User: The target is a VapC family toxin (type II toxin-antitoxin system) from a Candidatus Pacearchaeota archaeon: MEDSVCLDTDILIDLLRNKQEVVKWINENQEKVTLATTIINVFELYCGIYNYEFPEKKIEAVEELLSTLIILDLSLDIVQNASKEYGKLRKEGQLIGNEDLLIGATAFSAGFVLKTNNKKHFERIKGLKLI

The starting antibody Fv is: VH: QVQLQESGAELVRPGASVKLSCKASGYTFTSPGINWVKQRPGQGLEWIGNIYPDDGITNYNQKFKDKATLTVDKSSNTAYIQLSSPTSEDSAVYYCTRFGSRVEYWGQGTTLTVSA VL: DIQLTQSPALMSASPGEKVTMTCSASSSIQPSYWYQQKPRSSPKPWIYLTSNLASGVPARFSGSGSGTSYSLTISSMEAEDAATYYCQQRGIFLFTFGGGTKLELK

Modelled complex:
Amino acid sequence: MEDSVCLDTDILIDLLRNKQEVVKWINENQEKVTLATTIINVFELYCGIYNYEFPEKKIEAVEELLSTLIILDLSLDIVQNASKEYGKLRKEGQLIGNEDLLIGATAFSAGFVLKTNNKKHFERIKGLKLI
Amino acid sequence: QVQLQESGAELVRPGASVKLSCKASGYTFTSPGINWVKQRPGQGLEWIGNIYPDDGITNYNQKFKDKATLTVDKSSNTAYIQLSSPTSEDSAVYYCTRFGSRVEYWGQGTTLTVSA
Amino acid sequence: DIQLTQSPALMSASPGEKVTMTCSASSSIQPSYWYQQKPRSSPKPWIYLTSNLASGVPARFSGSGSGTSYSLTISSMEAEDAATYYCQQRGIFLFTFGGGTKLELK
Repeated sequence: MEDSVCLDTDILIDLLRNKQEVVKWINENQEKVTLATTIINVFELYCGIYNYEFPEKKIEAVEELLSTLIILDLSLDIVQNASKEYGKLRKEGQLIGNEDLLIGATAFSAGFVLKTNNKKHFERIKGLKLI
Repeated sequence: QVQLQESGAELVRPGASVKLSCKASGYTFTSPGINWVKQRPGQGLEWIGNIYPDDGITNYNQKFKDKATLTVDKSSNTAYIQLSSPTSEDSAVYYCTRFGSRVEYWGQGTTLTVSA
Repeated sequence: DIQLTQSPALMSASPGEKVTMTCSASSSIQPSYWYQQKPRSSPKPWIYLTSNLASGVPARFSGSGSGTSYSLTISSMEAEDAATYYCQQRGIFLFTFGGGTKLELK
């Protein structure tokens, strides 16, 4: 088991919805691994909330969850490396969404394994480990 | 404004079960977990556990797993902690709280005294 | 189990002195939280997500740290800063407090 795990947006949403597979994984691992998410994942969560009719009901739950995670920031180096990967993937006809690219680059730069249900997109990012 | 109002001070005999309450007001009693924290006189803070009002799911500190039972009554927006077989070690202030990042709420605390 | 050790357990400072207290974990921890507590009061959120000041906290306070070591610093002690300070670690389903540092006015 990797010591540092970054949770992608879909995993965070599964946690907020109390999906049993993810809850079980957290219970088995939360004392063994360092858990993080990226500032881009935080952006995606809030975007999802503010598109709902009832955003106030969800904000406090999201802030409770985020209060338990390391939040990995962007940097100039991360953005530059993500931009280089963008160019490579564009030339190969293999583009992924800009947010996914930034998420993957941030997790990779911090030495984190990314936990996601969207492995097909993230596997295009060279060197990023997935679970 | 969100407030967590805890029940008043309790004096109990050893062995008699006790139930403390925490009533939420100023919003719908939903989603975030209600946490319970113990503080013995002159001592530090200990997390007991939490309960999520929407589905009743609980998480416990292993130290308190056989001591505390957390429940909620959604119709009254009230969370409860029940302490089984109290001893003098259970004499403490019990806080209810909703942990957060930028916004966090704490009750005023309930003093429980278990007479020797 | 994750244990948090705060150091020192008790300290004194004169007005104007720089104060630093530490919180050490037995293993790598999540973001740290700090609480201020005065007698007969509930704990007050003081620092969240390691380095962010809670609302109303004076700018002379700061938080820092990573991995297993975290600190709270007061750049210039004031009388109102005398209190007990607790650090906290949060997991998703598990929360742990440190034993506290009592800061007294000298």

Where does it sit?

Advisor: The light chain covers a largely hydrophobic target patch including Ile26, Leu35, Leu65 and Leu69, while the heavy chain faces acidic Glu60, Glu63 and Glu64. Numbering runs sequentially along each chain. All structures and binding effects here come from computation, not experiment.

User: What happens with heavy-chain Tyr52 to Asp and light-chain Pro31 to Gly?

Advisor: The predicted effect is strongly negative, and the mutant has no reliable pose. Tyr52 normally rests against target Glu64, and Pro31 against target Thr68, Leu69 and Ile70. Aspartate may repel Glu64 and glycine may loosen CDR-L1, but their effects cannot be separated.

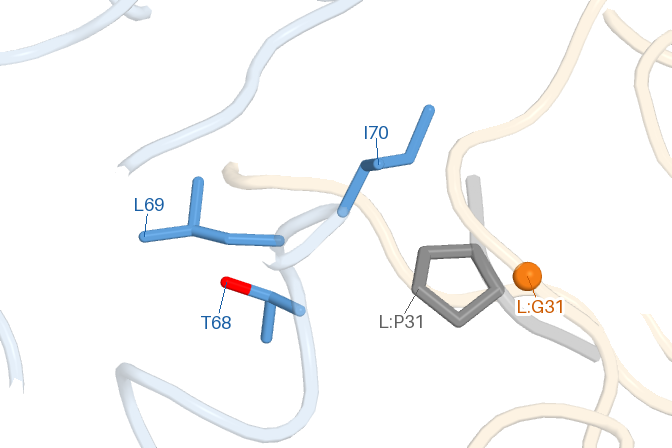
Light-chain Pro31 to Gly on the parent pose, with the old side chain gray, the new orange, and target Thr68, Leu69 and Ile70 blue. Only one of the repeated predictions is pictured each time, with dashes for its possible hydrogen bonds; the text counts only contacts that most of the models share.

User: And light-chain Gln30 to Glu with Arg90 to Pro?

Advisor: This pair has a strongly negative predicted effect, leaving the pose uncertain. In the parent sequence, Gln30 only skims the target, whereas Arg90 hydrogen-bonds to target Ser67 and lies against Thr68. Proline cannot donate that bond and may distort CDR-L3.

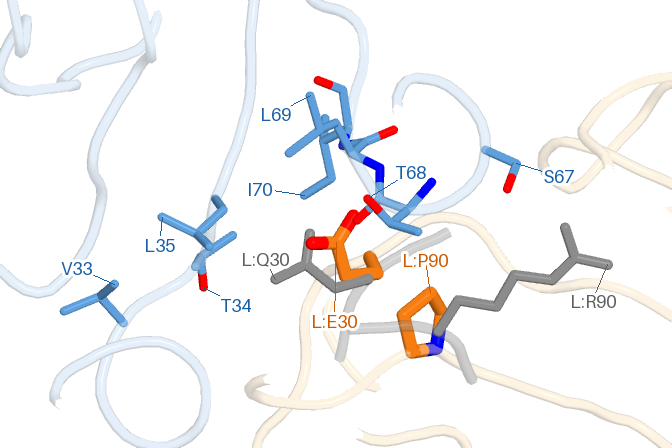
Light-chain Gln30 to Glu and Arg90 to Pro on the parent pose, near target Ser67 to Ile70.

User: What about heavy-chain Phe99 to Ile?

Advisor: The predicted effect is neutral. Either side chain merely brushes target Glu64, so this CDR-H3 position seems to have little at stake.

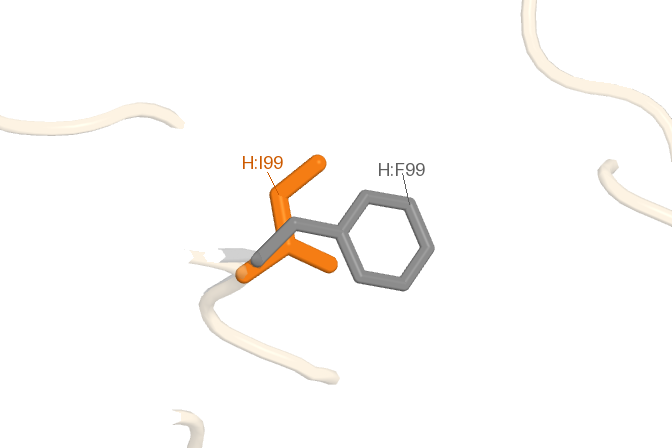
Heavy-chain Phe99 to Ile, with no target residue near enough to draw.

User: Heavy-chain Pro32 to Ser with light-chain Arg90 to Asp?

Advisor: The predicted effect is strongly negative, and no dependable pose emerges. Pro32 normally sits against target Glu60 and Glu64. Losing that ring could matter, as could replacing Arg90, a hydrogen-bond donor to target Ser67, with a short acid.

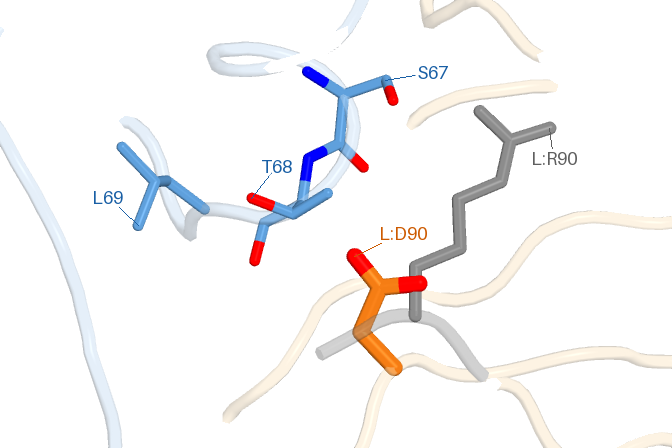
Light-chain Arg90 to Asp on the parent pose, beside target Ser67, Thr68 and Leu69.

User: In CDR-H2, what do heavy-chain Tyr52 to Leu and Ile57 to Pro do?

Advisor: Their predicted effect is neutral. Leu52 gives up the packing on target Glu64, Pro57 grazes target Asn18 as isoleucine does, and heavy-chain Asp55 loses its hydrogen bond to Asn18. Those lost contacts appear dispensable.

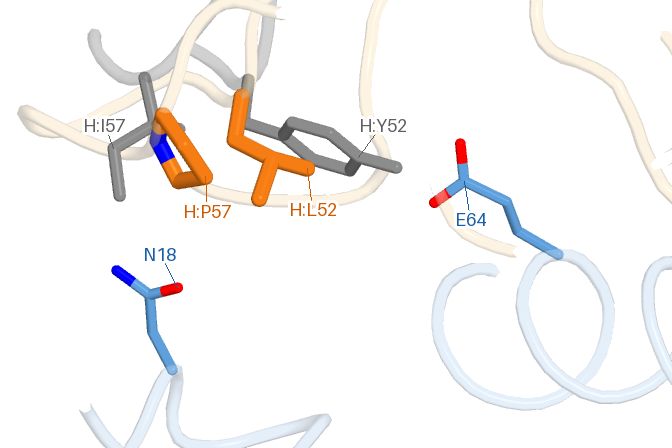
Heavy-chain Tyr52 to Leu and Ile57 to Pro, with target Asn18 and Glu64.

User: Heavy-chain Phe99 to Tyr with light-chain Ile29 to Arg?

Advisor: The predicted effect is positive, and this mutant becomes the parent sequence. Ile29 hardly reaches target Ile70, but the longer arginine packs against Ile70 and Thr34 and hydrogen-bonds to Thr34 through backbone. Tyr99 stays peripheral. Elsewhere, heavy-chain Ser101 gains hydrogen bonds to target Glu63 and light-chain Ile92 reaches target Leu15, though the Asp55 bond goes. The contacts point toward Arg29 without isolating it.

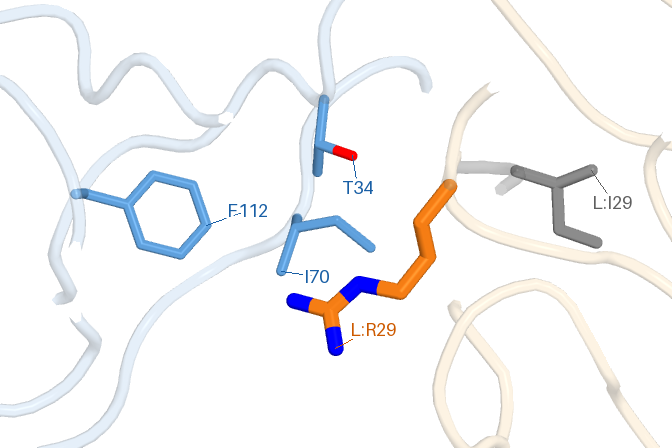
Light-chain Ile29 to Arg, with target Thr34, Ile70 and Phe112.

User: How about heavy-chain Ile57 to Phe and light-chain Gly91 to Leu?

Advisor: Together they have a positive predicted effect, and both enter the parent sequence. Each position goes from a glancing contact to packing: Phe57 on target Val23, Leu91 on target Gln30 and Glu31. The added nonpolar surface plausibly outweighs losing heavy-chain Arg98's salt bridge to target Glu60 and Arg29's packing on Thr34.

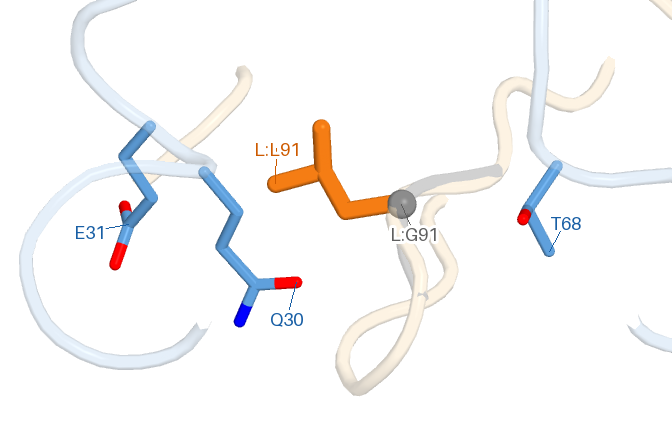
Light-chain Gly91 to Leu, with target Gln30, Glu31 and Thr68.

User: And heavy-chain Phe57 to Val with Arg102 to Gly?

Advisor: The predicted effect is neutral, so Phe57 stays. The smaller valine loses target Val23, while position 102 barely meets target Glu63 either way. The Arg98 salt bridge returns and Tyr99 settles against target Glu63 and Glu64, perhaps compensating.

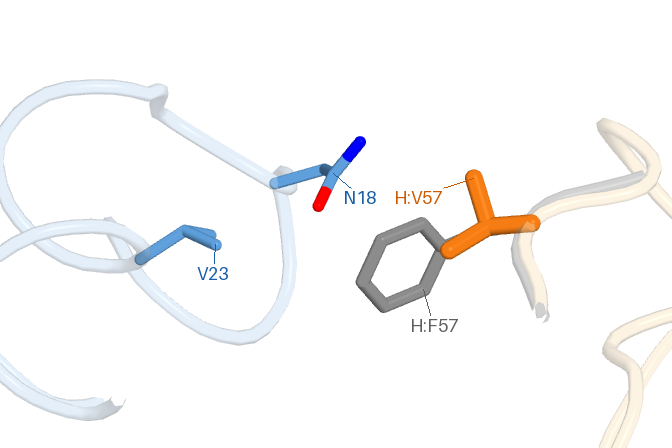
Heavy-chain Phe57 to Val, with target Asn18 and Val23.

User: Heavy-chain Gly100 to Tyr with light-chain Arg90 to His?

Advisor: Here the predicted effect is negative. Tyr100 adds packing on target Glu60, but the shorter His90 keeps only target Thr68, losing the Ser67 hydrogen bond. That loss may be responsible, or CDR-H3 may need glycine's flexibility.

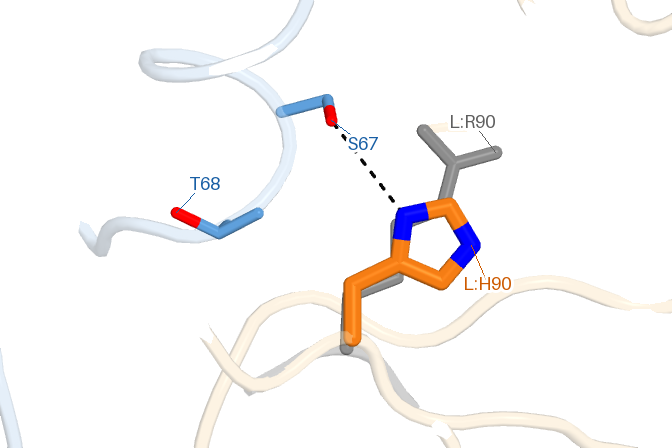
Light-chain Arg90 to His, with target Ser67 and Thr68.

User: What does light-chain Phe95 to Arg do?

Advisor: Its predicted effect is positive, and it joins the parent sequence. Phenylalanine by now scarcely touches target Thr68, whereas arginine forms a salt bridge with target Glu64. Neighboring light-chain Leu94 also gains packing on target Gln30. This lone substitution earns the credit, probably by bringing positive charge to an acidic surface.

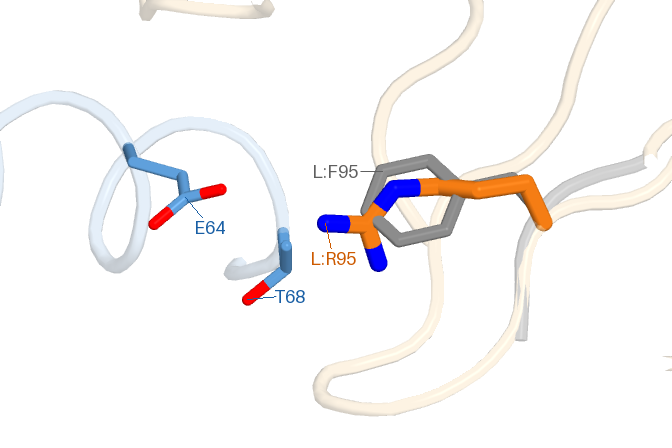
Light-chain Phe95 to Arg, with target Glu64 and Thr68.

User: Light-chain Gln30 to Glu with Leu91 to Gly?

Advisor: The predicted effect is strongly negative. Glycine abandons the packing on target Gln30 and Glu31. The new glutamate still only skims the target, while light-chain Arg29 loses its bond to target Thr34 and Pro31 slips off target Ile70. Both lost bulk and added charge could contribute.

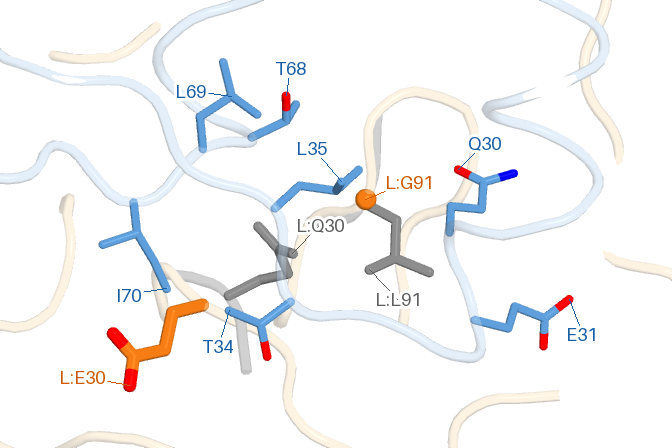
Light-chain Gln30 to Glu and Leu91 to Gly, with target Gln30, Glu31, Thr34 and Ile70.

User: In CDR-H1, heavy-chain Thr28 to Trp with Gly33 to Thr?

Advisor: These have a neutral predicted effect. Neither residue at 28 holds a steady contact. Thr33 keeps the backbone hydrogen bond to target Glu64 and adds a side-chain bond and packing, but Tyr52 stops packing there, suggesting an even trade.

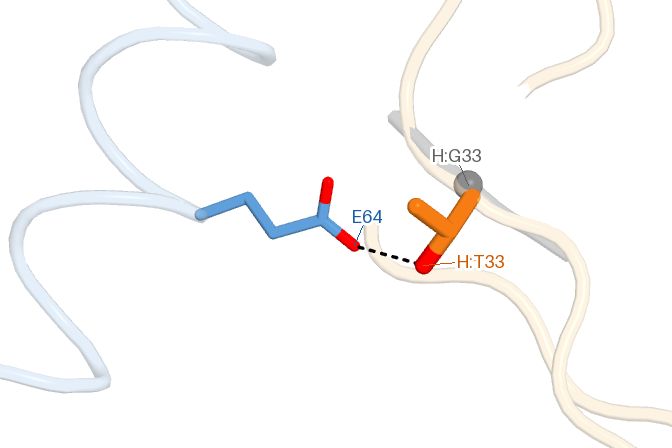
Heavy-chain Gly33 to Thr, with target Glu64.

User: Heavy-chain Gly33 to Glu with Tyr52 to Lys?

Advisor: The predicted effect is neutral. Glu33 retains the backbone bond but puts like charge beside target Glu64. Lys52 drops tyrosine's hydrogen bond and packing there, and the light-chain Arg95 salt bridge disappears. The contacts do not explain why this costs so little.

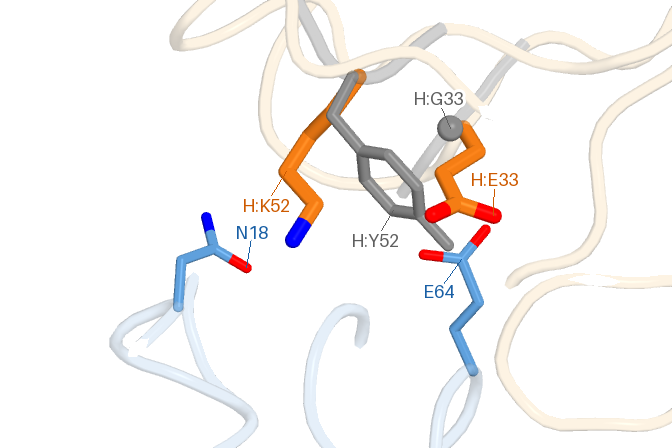
Heavy-chain Gly33 to Glu and Tyr52 to Lys, with target Asn18 and Glu64.

User: What about light-chain Gln30 to Asn?

Advisor: The predicted effect comes out neutral. The shorter amide swaps glutamine's loose contacts for packing on target Thr68 and a hydrogen bond to its backbone. An extra bond need not help, perhaps because it replaces one to water.

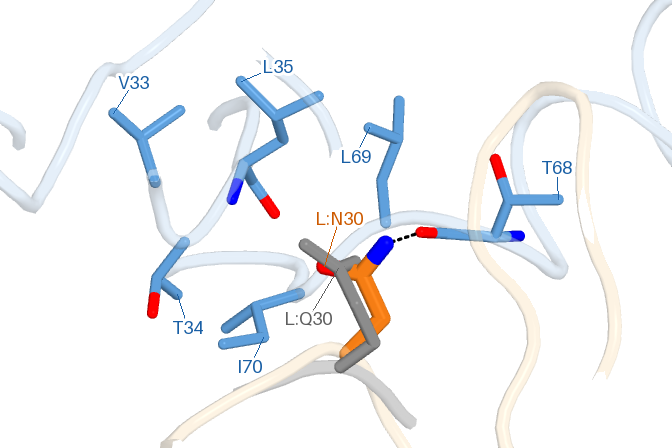
Light-chain Gln30 to Asn, near target Thr34, Leu35 and Thr68 to Ile70.

User: Heavy-chain Gly100 to Asp with light-chain Pro31 to Ala?

Advisor: The predicted effect is negative. Asp100 places an acid near target Glu60, and alanine loses proline's packing on target Thr68 to Ile70. Hydrogen bonds from heavy-chain Gly33 and light-chain Arg29 and Tyr33 also vanish. Repulsion and lost packing are both plausible causes.

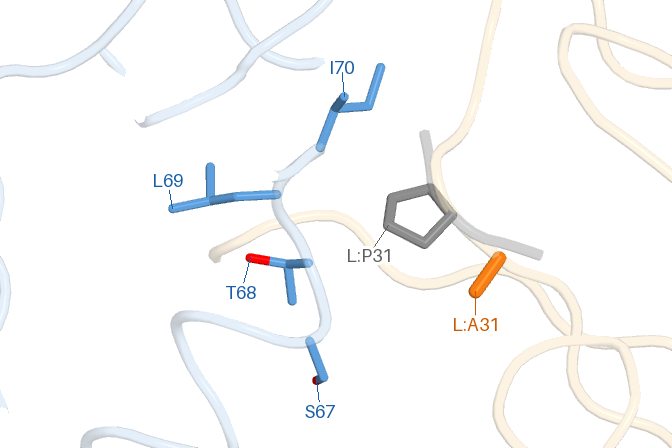
Light-chain Pro31 to Ala, with target Ser67 to Ile70.

User: Which design comes out best?

Advisor: The one carrying heavy-chain Phe57 and Tyr99 with light-chain Arg29, Leu91 and Arg95. It is predicted to be far better than the start, with a confidently modelled interface: VH: QVQLQESGAELVRPGASVKLSCKASGYTFTSPGINWVKQRPGQGLEWIGNIYPDDGFTNYNQKFKDKATLTVDKSSNTAYIQLSSPTSEDSAVYYCTRYGSRVEYWGQGTTLTVSA VL: DIQLTQSPALMSASPGEKVTMTCSASSSRQPSYWYQQKPRSSPKPWIYLTSNLASGVPARFSGSGSGTSYSLTISSMEAEDAATYYCQQRLIFLRTFGGGTKLELK

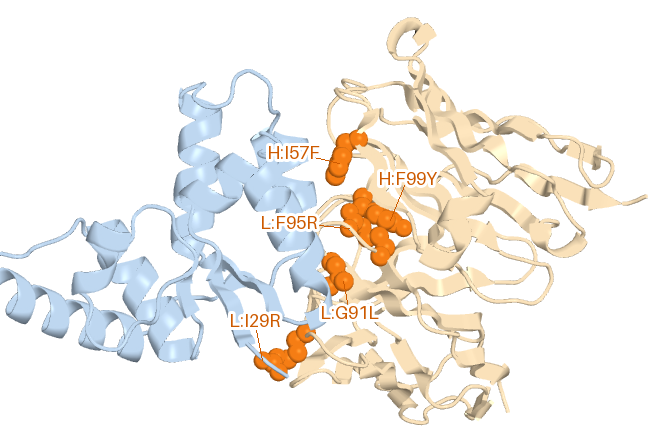
The final complex, target pale blue and binder pale orange, with side chains that differ from the start as orange spheres.

User: So what does this target want from a binder?

Advisor: The predictions favor an interface led by the light chain. Hydrophobic Ile92 and Phe93, never varied here, cover the patch around target Ile26, with Leu91 adding bulk against target Gln30 and Glu31. Light-chain Pro31 fits against target Thr68 to Ile70, and long, basic side chains suit light-chain positions 29, 90 and 95, reaching target Ile70, Ser67 and Glu64 respectively.

The heavy chain looks more forgiving at 28, 33, 57, 99 and 102, and tolerates leucine or lysine at 52. The predictions argue against replacing light-chain Arg90 or Pro31 or heavy-chain Gly100, shrinking light-chain Leu91, or putting acids at light-chain 30 or heavy-chain 52. Each of those warnings rests on paired substitutions, so individual blame remains uncertain.